# An antibody Fv against bacterial glycerol-3-phosphate dehydrogenase

The starting design was an antibody Fv that sat across a patch of helices and loops on bacterial glycerol-3-phosphate dehydrogenase.

Target sequence: MHVARIEHLLGRYGSMTSELLAIIKADSTMAEPLPGADDYLRAEVVYATTHEGALHVNDVLTRSTRISIESWDRGVAAAPVVAELMAPILGWSKAEQDAEAKQYLARVEAERLSQEQPDDASADAVRLGLDNAPKAP

Starting design: VH: QVQLQQSGPRLVRPSQTLSLTCAISGDSVSVTGYGWNWIRQSPSRGLEWLGYTWYGSRWNNDYAVSVKSRITVNPDTSRNQFTLQLNSVTPEDTALYYCARALGYFGLNYWGQGTLVTVSS VL: QSALTQPASVSGSPGQSITISCTGTSSSDIRRPAVSWYQQHPDKAPKVLLYYGIPDESGVSSRFSGSKSGNTASLTISGLQAEDQADYHCSSYTSSKGVVFGGGTKLTVL

Structure prediction before any mutation:
Amino acid sequence: MHVARIEHLLGRYGSMTSELLAIIKADSTMAEPLPGADDYLRAEVVYATTHEGALHVNDVLTRSTRISIESWDRGVAAAPVVAELMAPILGWSKAEQDAEAKQYLARVEAERLSQEQPDDASADAVRLGLDNAPKAP
Amino acid sequence: QVQLQQSGPRLVRPSQTLSLTCAISGDSVSVTGYGWNWIRQSPSRGLEWLGYTWYGSRWNNDYAVSVKSRITVNPDTSRNQFTLQLNSVTPEDTALYYCARALGYFGLNYWGQGTLVTVSS
Amino acid sequence: QSALTQPASVSGSPGQSITISCTGTSSSDIRRPAVSWYQQHPDKAPKVLLYYGIPDESGVSSRFSGSKSGNTASLTISGLQAEDQADYHCSSYTSSKGVVFGGGTKLTVL
Repeated sequence: MHVARIEHLLGRYGSMTSELLAIIKADSTMAEPLPGADDYLRAEVVYATTHEGALHVNDVLTRSTRISIESWDRGVAAAPVVAELMAPILGWSKAEQDAEAKQYLARVEAERLSQEQPDDASADAVRLGLDNAPKAP
Repeated sequence: QVQLQQSGPRLVRPSQTLSLTCAISGDSVSVTGYGWNWIRQSPSRGLEWLGYTWYGSRWNNDYAVSVKSRITVNPDTSRNQFTLQLNSVTPEDTALYYCARALGYFGLNYWGQGTLVTVSS
Repeated sequence: QSALTQPASVSGSPGQSITISCTGTSSSDIRRPAVSWYQQHPDKAPKVLLYYGIPDESGVSSRFSGSKSGNTASLTISGLQAEDQADYHCSSYTSSKGVVFGGGTKLTVL
């Protein structure tokens, strides 16, 4: 594991870094970086879901990690992989997995539209409308 | 509604510079999260990505290795457009050229109408 | 050579289901990244069907679905219709080559 990635884990997780290393020991593919977010490992998605209470793809990309603000694409490339990693832990069907990724991509688009709105009230209405969108079956 | 409208010459002589423009409406070239791409298509090569520009605290570019020494993709925030310049063209650069917006790295969700560029004397 | 391998052509009859494959090469591994799919009718620009492997319901029929197993992604078209006759392209991203495309598959509806 690259030194910069180890420093990232220690800075982010402190003494809980051992839990992330246990996830990687159980499945070495969990040491691989997320697409478009090279500073974040697949293991961090698993940890967020099992230890930090993440229930949605948005929780991982905006709260449990900082990918949504650190990656230039706001985590779009990572979103379907995040959903794939969360699905077996949370018991999602394939349809639920796809709907979670789709909801995140829609949120990114809505946030971009809010940056183009003339005032904050219009921006809030756009975000709230997309956050209230029905989930796919 | 996001629309990409292409313009530029359709005939270019060998050794000259191919220049194309992609004007954006319903969107802003400078907002983060989107890549502004050029792609070309020919019978022999199929679809071929050439490069993109994107904004992330500053303007950035990535180019396909095959054209990296000859290509420049530039944003123009004042006109809300981006351009392709391909230097020292040969007949092998004859293709149908597209601009496209990607959500992130490669989700090319809006495409220009295409410009057939012929390189010949 | 295309960075991703697709069959040159596939065919089917109206109402049938067909599948188009897209396989990574030694230089363009698609086990990890998502795969996007585009439909292209003659003399038209490509149109995204599945971006990042996700079904797009906002202008694309639910008859299009995607899957991936190992290094092979698949586009499935169910309930084949005459207007599905087109070229189909897969795409992905690699750190070494950037955006990559398959060679394209011509779908003929009989």

All structures and outcomes here were computed, and none was confirmed by experiment. Numbering is sequential along each chain rather than by an antibody scheme. Binder residues are marked heavy or light, and the rest are the target's.

CDR-H1 lay against a target helix, with heavy D27, V31 and Y34 around R112. Heavy W54 and Y105 both met W72 in a nearby loop. The light chain reached E32 and P80 through CDR-L1, and the helix from D98 to L105 through CDR-L2.

Step 1. Heavy G56K and light R32F changed a glycine with no stable contact and an arginine salt-bridged to target E32. Together they produced tighter predicted binding than the start and became the parent sequence. In a shifted pose, heavy K56 lay against W72 and hydrogen-bonded to the I69 backbone, while light F32 covered P35 and A77. The added packing probably helped, but neither mutation could be credited alone.

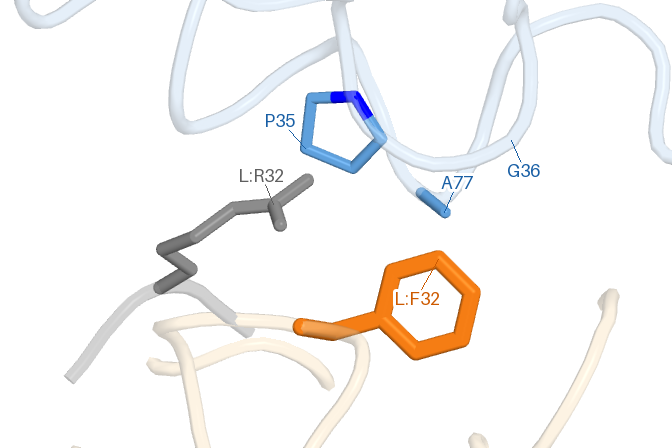
Light R32F near P35, G36 and A77, with the old binder laid onto the new pose, the old side chain gray, the new one orange and target residues blue. Only one of the repeated predictions is pictured each time, with dashes for its possible hydrogen bonds; some don't hold up in repeat predictions, and the text doesn't count them.

Step 2. Heavy G33L replaced a glycine whose backbone hydrogen-bonded to that of target W72. Predicted binding improved, and the mutation was kept. The leucine nestled against D73, R74 and V108. Filling this space between loop and helix apparently outweighed the hydrogen bonds lost here and at heavy K56 and Y105.

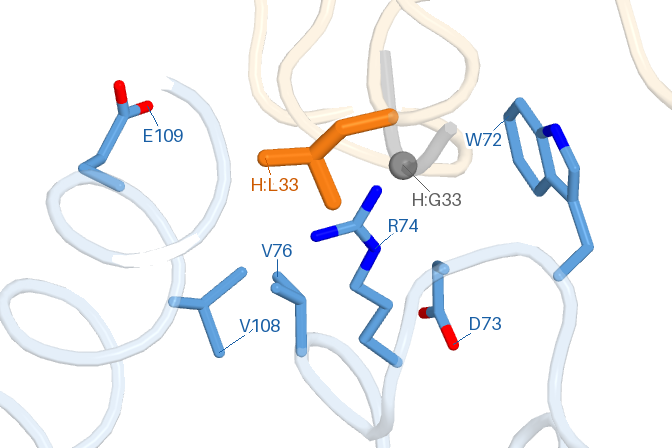
Heavy G33L among target W72, D73, R74 and V108.

Step 3. Light F32L removed the ring resting on target P35, G36 and A77. The prediction was a far worse binder, so the parent sequence stood. Leucine found no lasting contact, suggesting that it lacked the reach and flat face this surface favored.

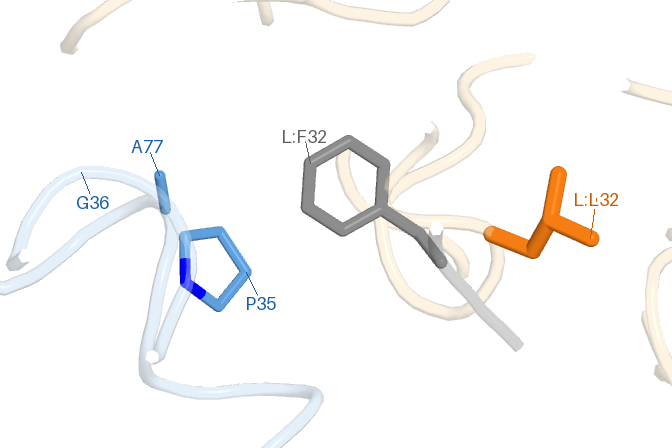
Light F32L beside target P35, G36 and A77.

Step 4. Heavy Y34G came with light E57D. The tyrosine had hydrogen-bonded to target E109 and R112 and lain against the latter, while the glutamate had touched K102. The computed verdict was strongly unfavorable, and both were dropped. The complex could not be modelled reliably. Losing the tyrosine seemed the likelier cause, though the pairing left that open.

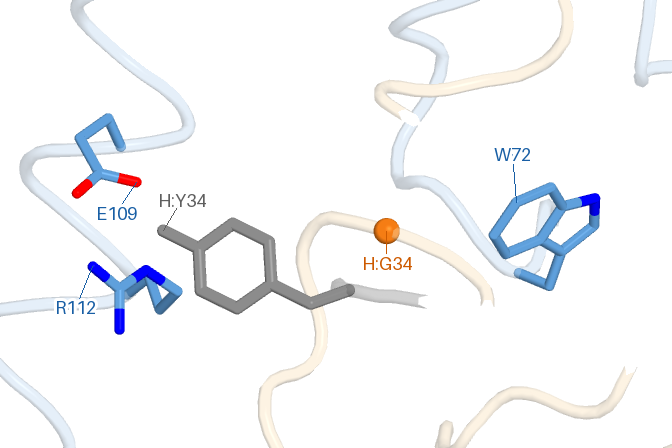
Heavy Y34G near target W72, E109 and R112.

Step 5. Light A34P changed an alanine that by now had no consistent target contact. Against the parent sequence it gave tighter predicted binding and was carried forward. The proline met P35 and P80, and the pose shifted, moving light F32 from P35 and A77 to T29 and E32. A compact nonpolar ring plausibly suited the two target prolines and may have stiffened CDR-L1.

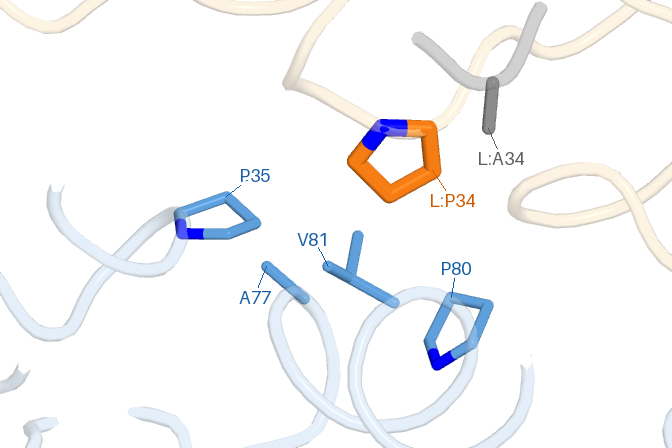
Light A34P with target P35, A77, P80 and V81.

Step 6. Heavy Y34Q exchanged the tyrosine engaging target E109 and R112 for glutamine. Modelled binding was severely impaired, and tyrosine stayed. Glutamine only grazed W72 and R112, so a flexible polar group apparently could not replace a ring that both packed and positioned a hydroxyl.

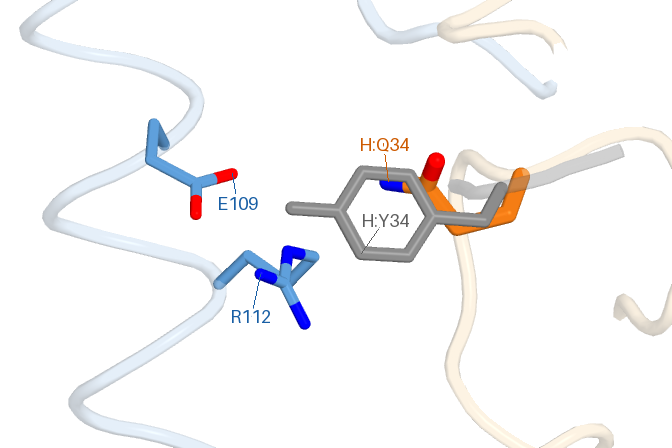
Heavy Y34Q beside target E109 and R112.

Step 7. Light R31H replaced an arginine that merely brushed target T29. It made a much worse binder in the prediction and was discarded. Histidine held no contact, and as the pose moved, light F32 lost T29 and R42 and light P34 lost P35. The arginine may have mattered indirectly, by keeping its neighbors seated.

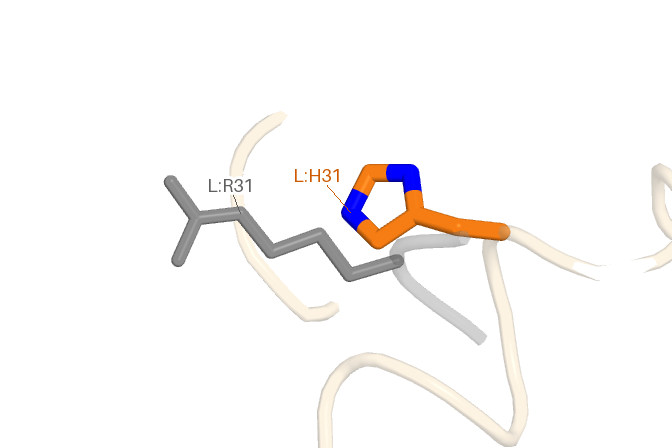
Light R31H, with the old binder laid onto the new pose and no target residue near enough to draw.

Step 8. Light P33L altered a proline in glancing contact with target P35. The predicted effect was neutral, and the parent sequence was retained. Leucine packed against P35 while light P55 lost D98, perhaps an even trade.

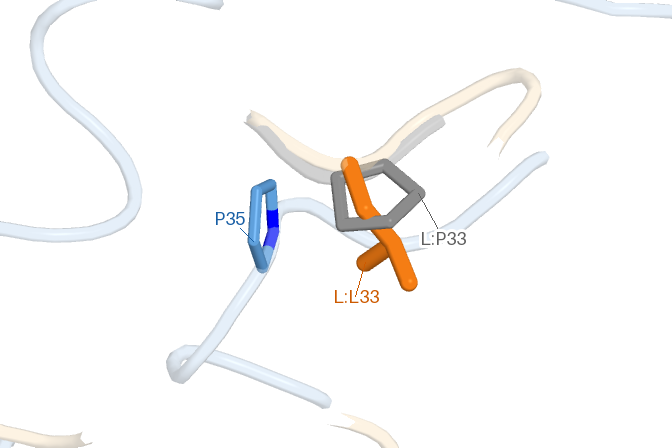
Light P33L next to target P35.

Step 9. Heavy S30Q lengthened a serine that just reached target P118. Computed binding was about equivalent to that of the parent sequence, which stayed. Glutamine found no regular partner, as might be expected at the rim of the site, although heavy V31 picked up E116.

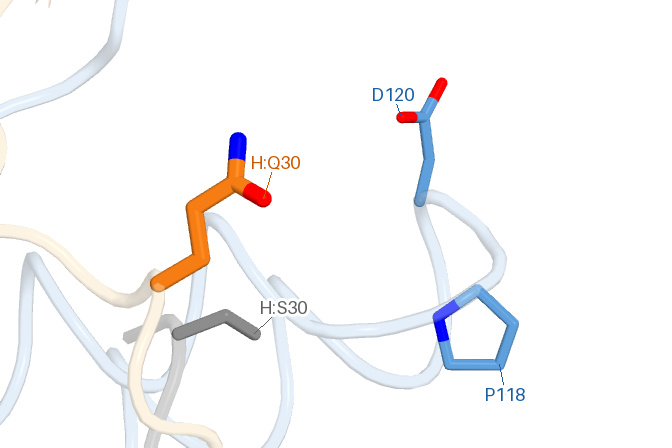
Heavy S30Q near target P118 and D120.

Step 10. Heavy D27Q neutralized an aspartate salt-bridged to target R112. Predicted binding improved, and this became the parent sequence. Glutamine scarcely met R112, heavy Y34 lost its hydrogen bond to that arginine, and light P55 left D98. These contacts did not explain the gain.

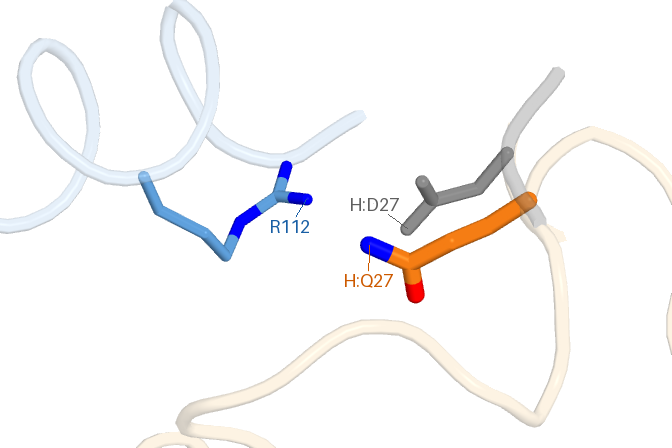
Heavy D27Q beside target R112.

Step 11. Heavy R101N and heavy F106Y changed two CDR-H3 residues, neither in sustained contact with the target. The result was a far worse predicted binder, and neither was kept. Asparagine also made no firm contact, tyrosine skimmed A77, and heavy T32 lost its hydrogen bond to R74. Either original residue might have supported the loop's shape, but the cause remained unclear.

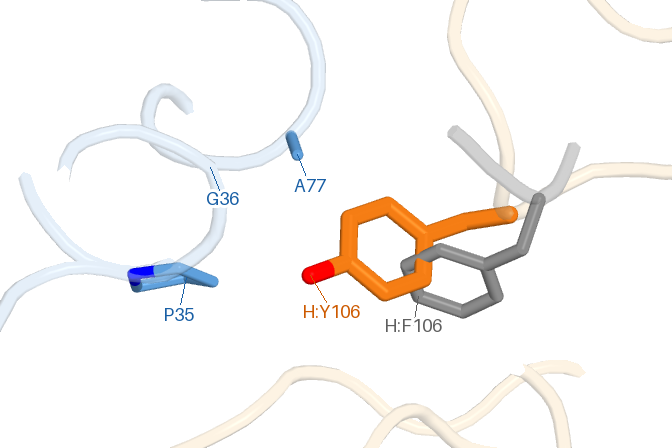
Heavy F106Y near target P35, G36 and A77.

Step 12. Heavy L33G restored glycine where leucine had touched target D73, R74, V108 and R112. The modelled verdict was strongly unfavorable, so leucine remained. Glycine offered a backbone hydrogen bond to R112, and heavy S28 and R101 gained polar contacts with E116 and E109, respectively. As in step 2, filling this space seemed worth more than polar bonds.

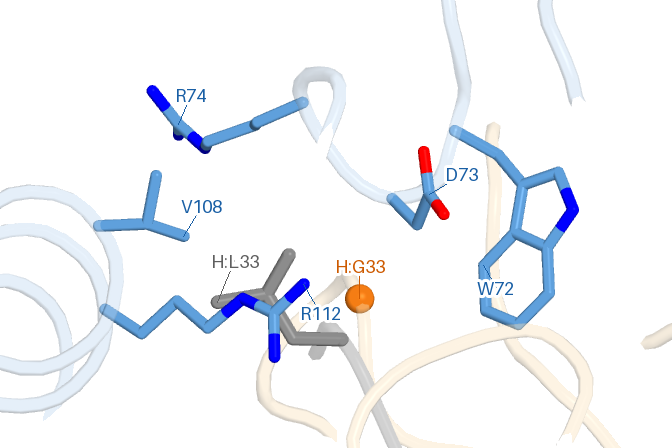
Heavy L33G among target D73, R74, V108 and R112.

Step 13. Heavy Y34A trimmed the tyrosine that lay against target E109 and R112 and hydrogen-bonded to E109. Predicted binding was far looser than for the parent sequence, and the mutation was set aside. No dependable pose emerged. As with the glutamine and glycine variants, the missing phenol ring was the likely reason.

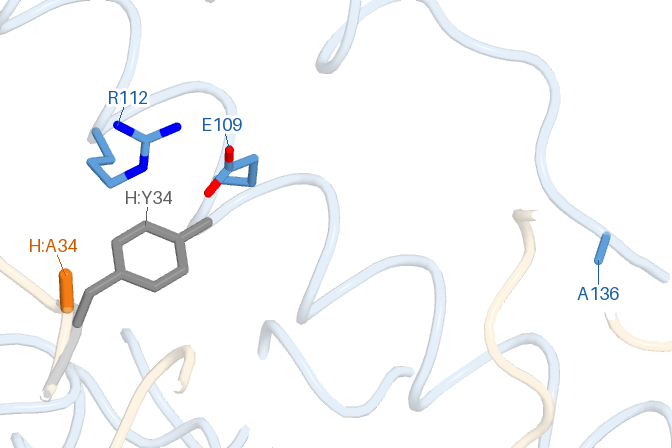
Heavy Y34A with target E109, R112 and A136.

Step 14. Heavy Y105D replaced a tyrosine that spanned target G36, W72, D73 and A77 and hydrogen-bonded to W72. Computed binding was badly impaired, leaving the parent sequence in place. The binder could not be placed with confidence. Aspartate probably sacrificed broad packing while bringing a negative charge toward D73.

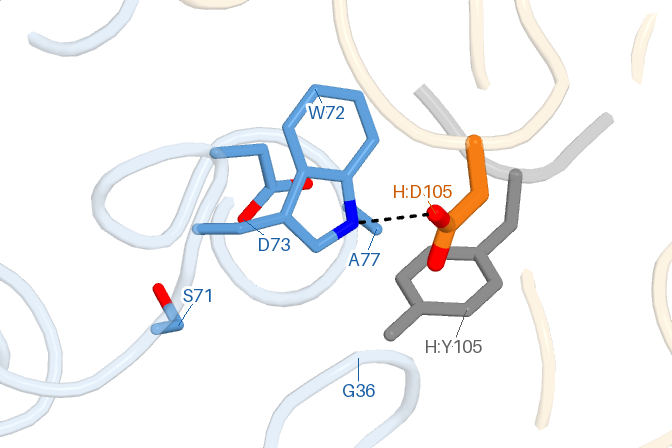
Heavy Y105D among target G36, W72, D73 and A77.

Step 15. Light P34F enlarged the proline seated on target P35, P80 and V81. This gave a worse predicted binder and was not adopted. Phenylalanine kept P80 and V81 but traded P35 for E84. The pose moved, breaking the contacts of heavy T32 with R74, heavy Y34 with R112 and heavy Y52 with W72. The extra bulk may have levered the heavy chain out of position.

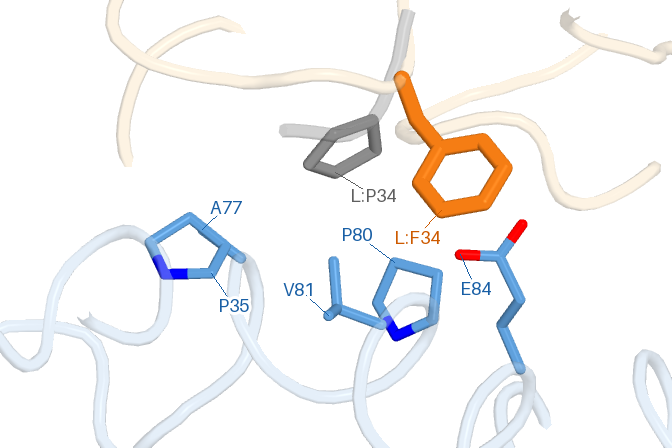
Light P34F with target P35, P80, V81 and E84.

Step 16. Heavy W54Y and heavy L103H changed residues resting on target W72 and V76, respectively. The predicted verdict was neutral, and neither was carried forward. Both contacts survived, and the histidine also reached L105. These positions seemed tolerant, though opposing effects could have cancelled.

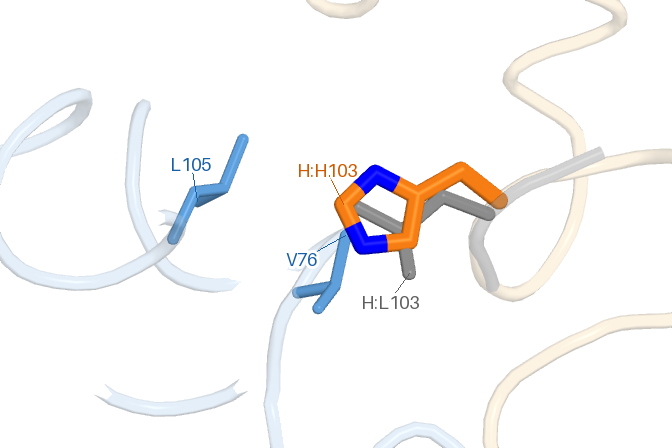
Heavy L103H beside target V76 and L105.

Step 17. Heavy Y52F took the hydroxyl off a ring lying against target W72. Modelled binding roughly matched that of the parent sequence, which was retained. Phenylalanine made the same contact, suggesting that the hydroxyl contributed little.

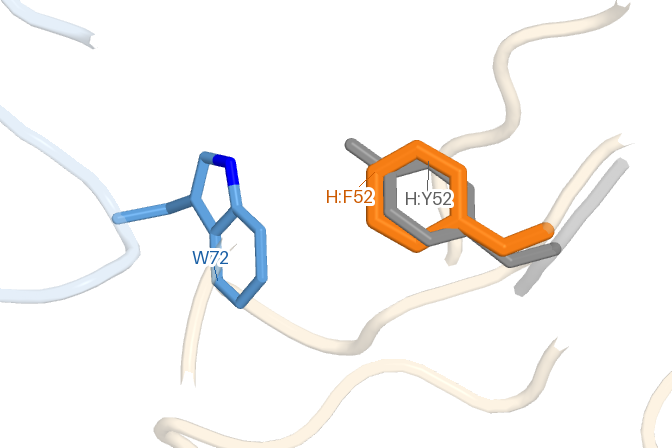
Heavy Y52F next to target W72.

The best design was the parent sequence from step 10, carrying heavy D27Q, G33L and G56K with light R32F and A34P. It was predicted to bind far better than the start, through a confidently modelled interface.

Final design: VH: QVQLQQSGPRLVRPSQTLSLTCAISGQSVSVTLYGWNWIRQSPSRGLEWLGYTWYKSRWNNDYAVSVKSRITVNPDTSRNQFTLQLNSVTPEDTALYYCARALGYFGLNYWGQGTLVTVSS VL: QSALTQPASVSGSPGQSITISCTGTSSSDIRFPPVSWYQQHPDKAPKVLLYYGIPDESGVSSRFSGSKSGNTASLTISGLQAEDQADYHCSSYTSSKGVVFGGGTKLTVL

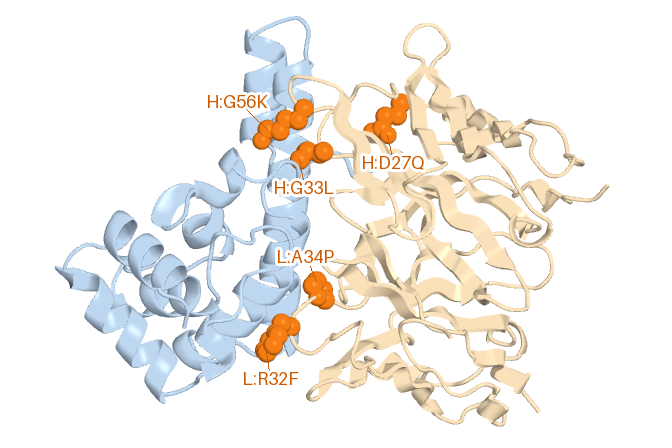
The final complex, with the target pale blue, the binder pale orange and side chains that differ from the start as orange spheres.

Against this target, the predictions favored well-fitted rings and nonpolar side chains. On the heavy chain, that meant tyrosine at 34 against target E109 and R112, leucine at 33 between D73, R74 and V108, and tyrosine at 105 across G36, W72, D73 and A77. On the light chain, they preferred phenylalanine to leucine at 32, and proline to either alanine or phenylalanine at 34, facing target P35, P80 and V81. Heavy 52 and 54 accepted the alternative aromatics tried around W72. Heavy 27 did better as glutamine despite losing a salt bridge, while heavy K56 was never tested alone.

The predictions argued against shrinking the main packing residues, putting an acid near target D73, or adding bulk at light 34. They also favored leaving light R31 and the heavy R101 and F106 pair intact, since having little direct contact did not make a residue safe to change.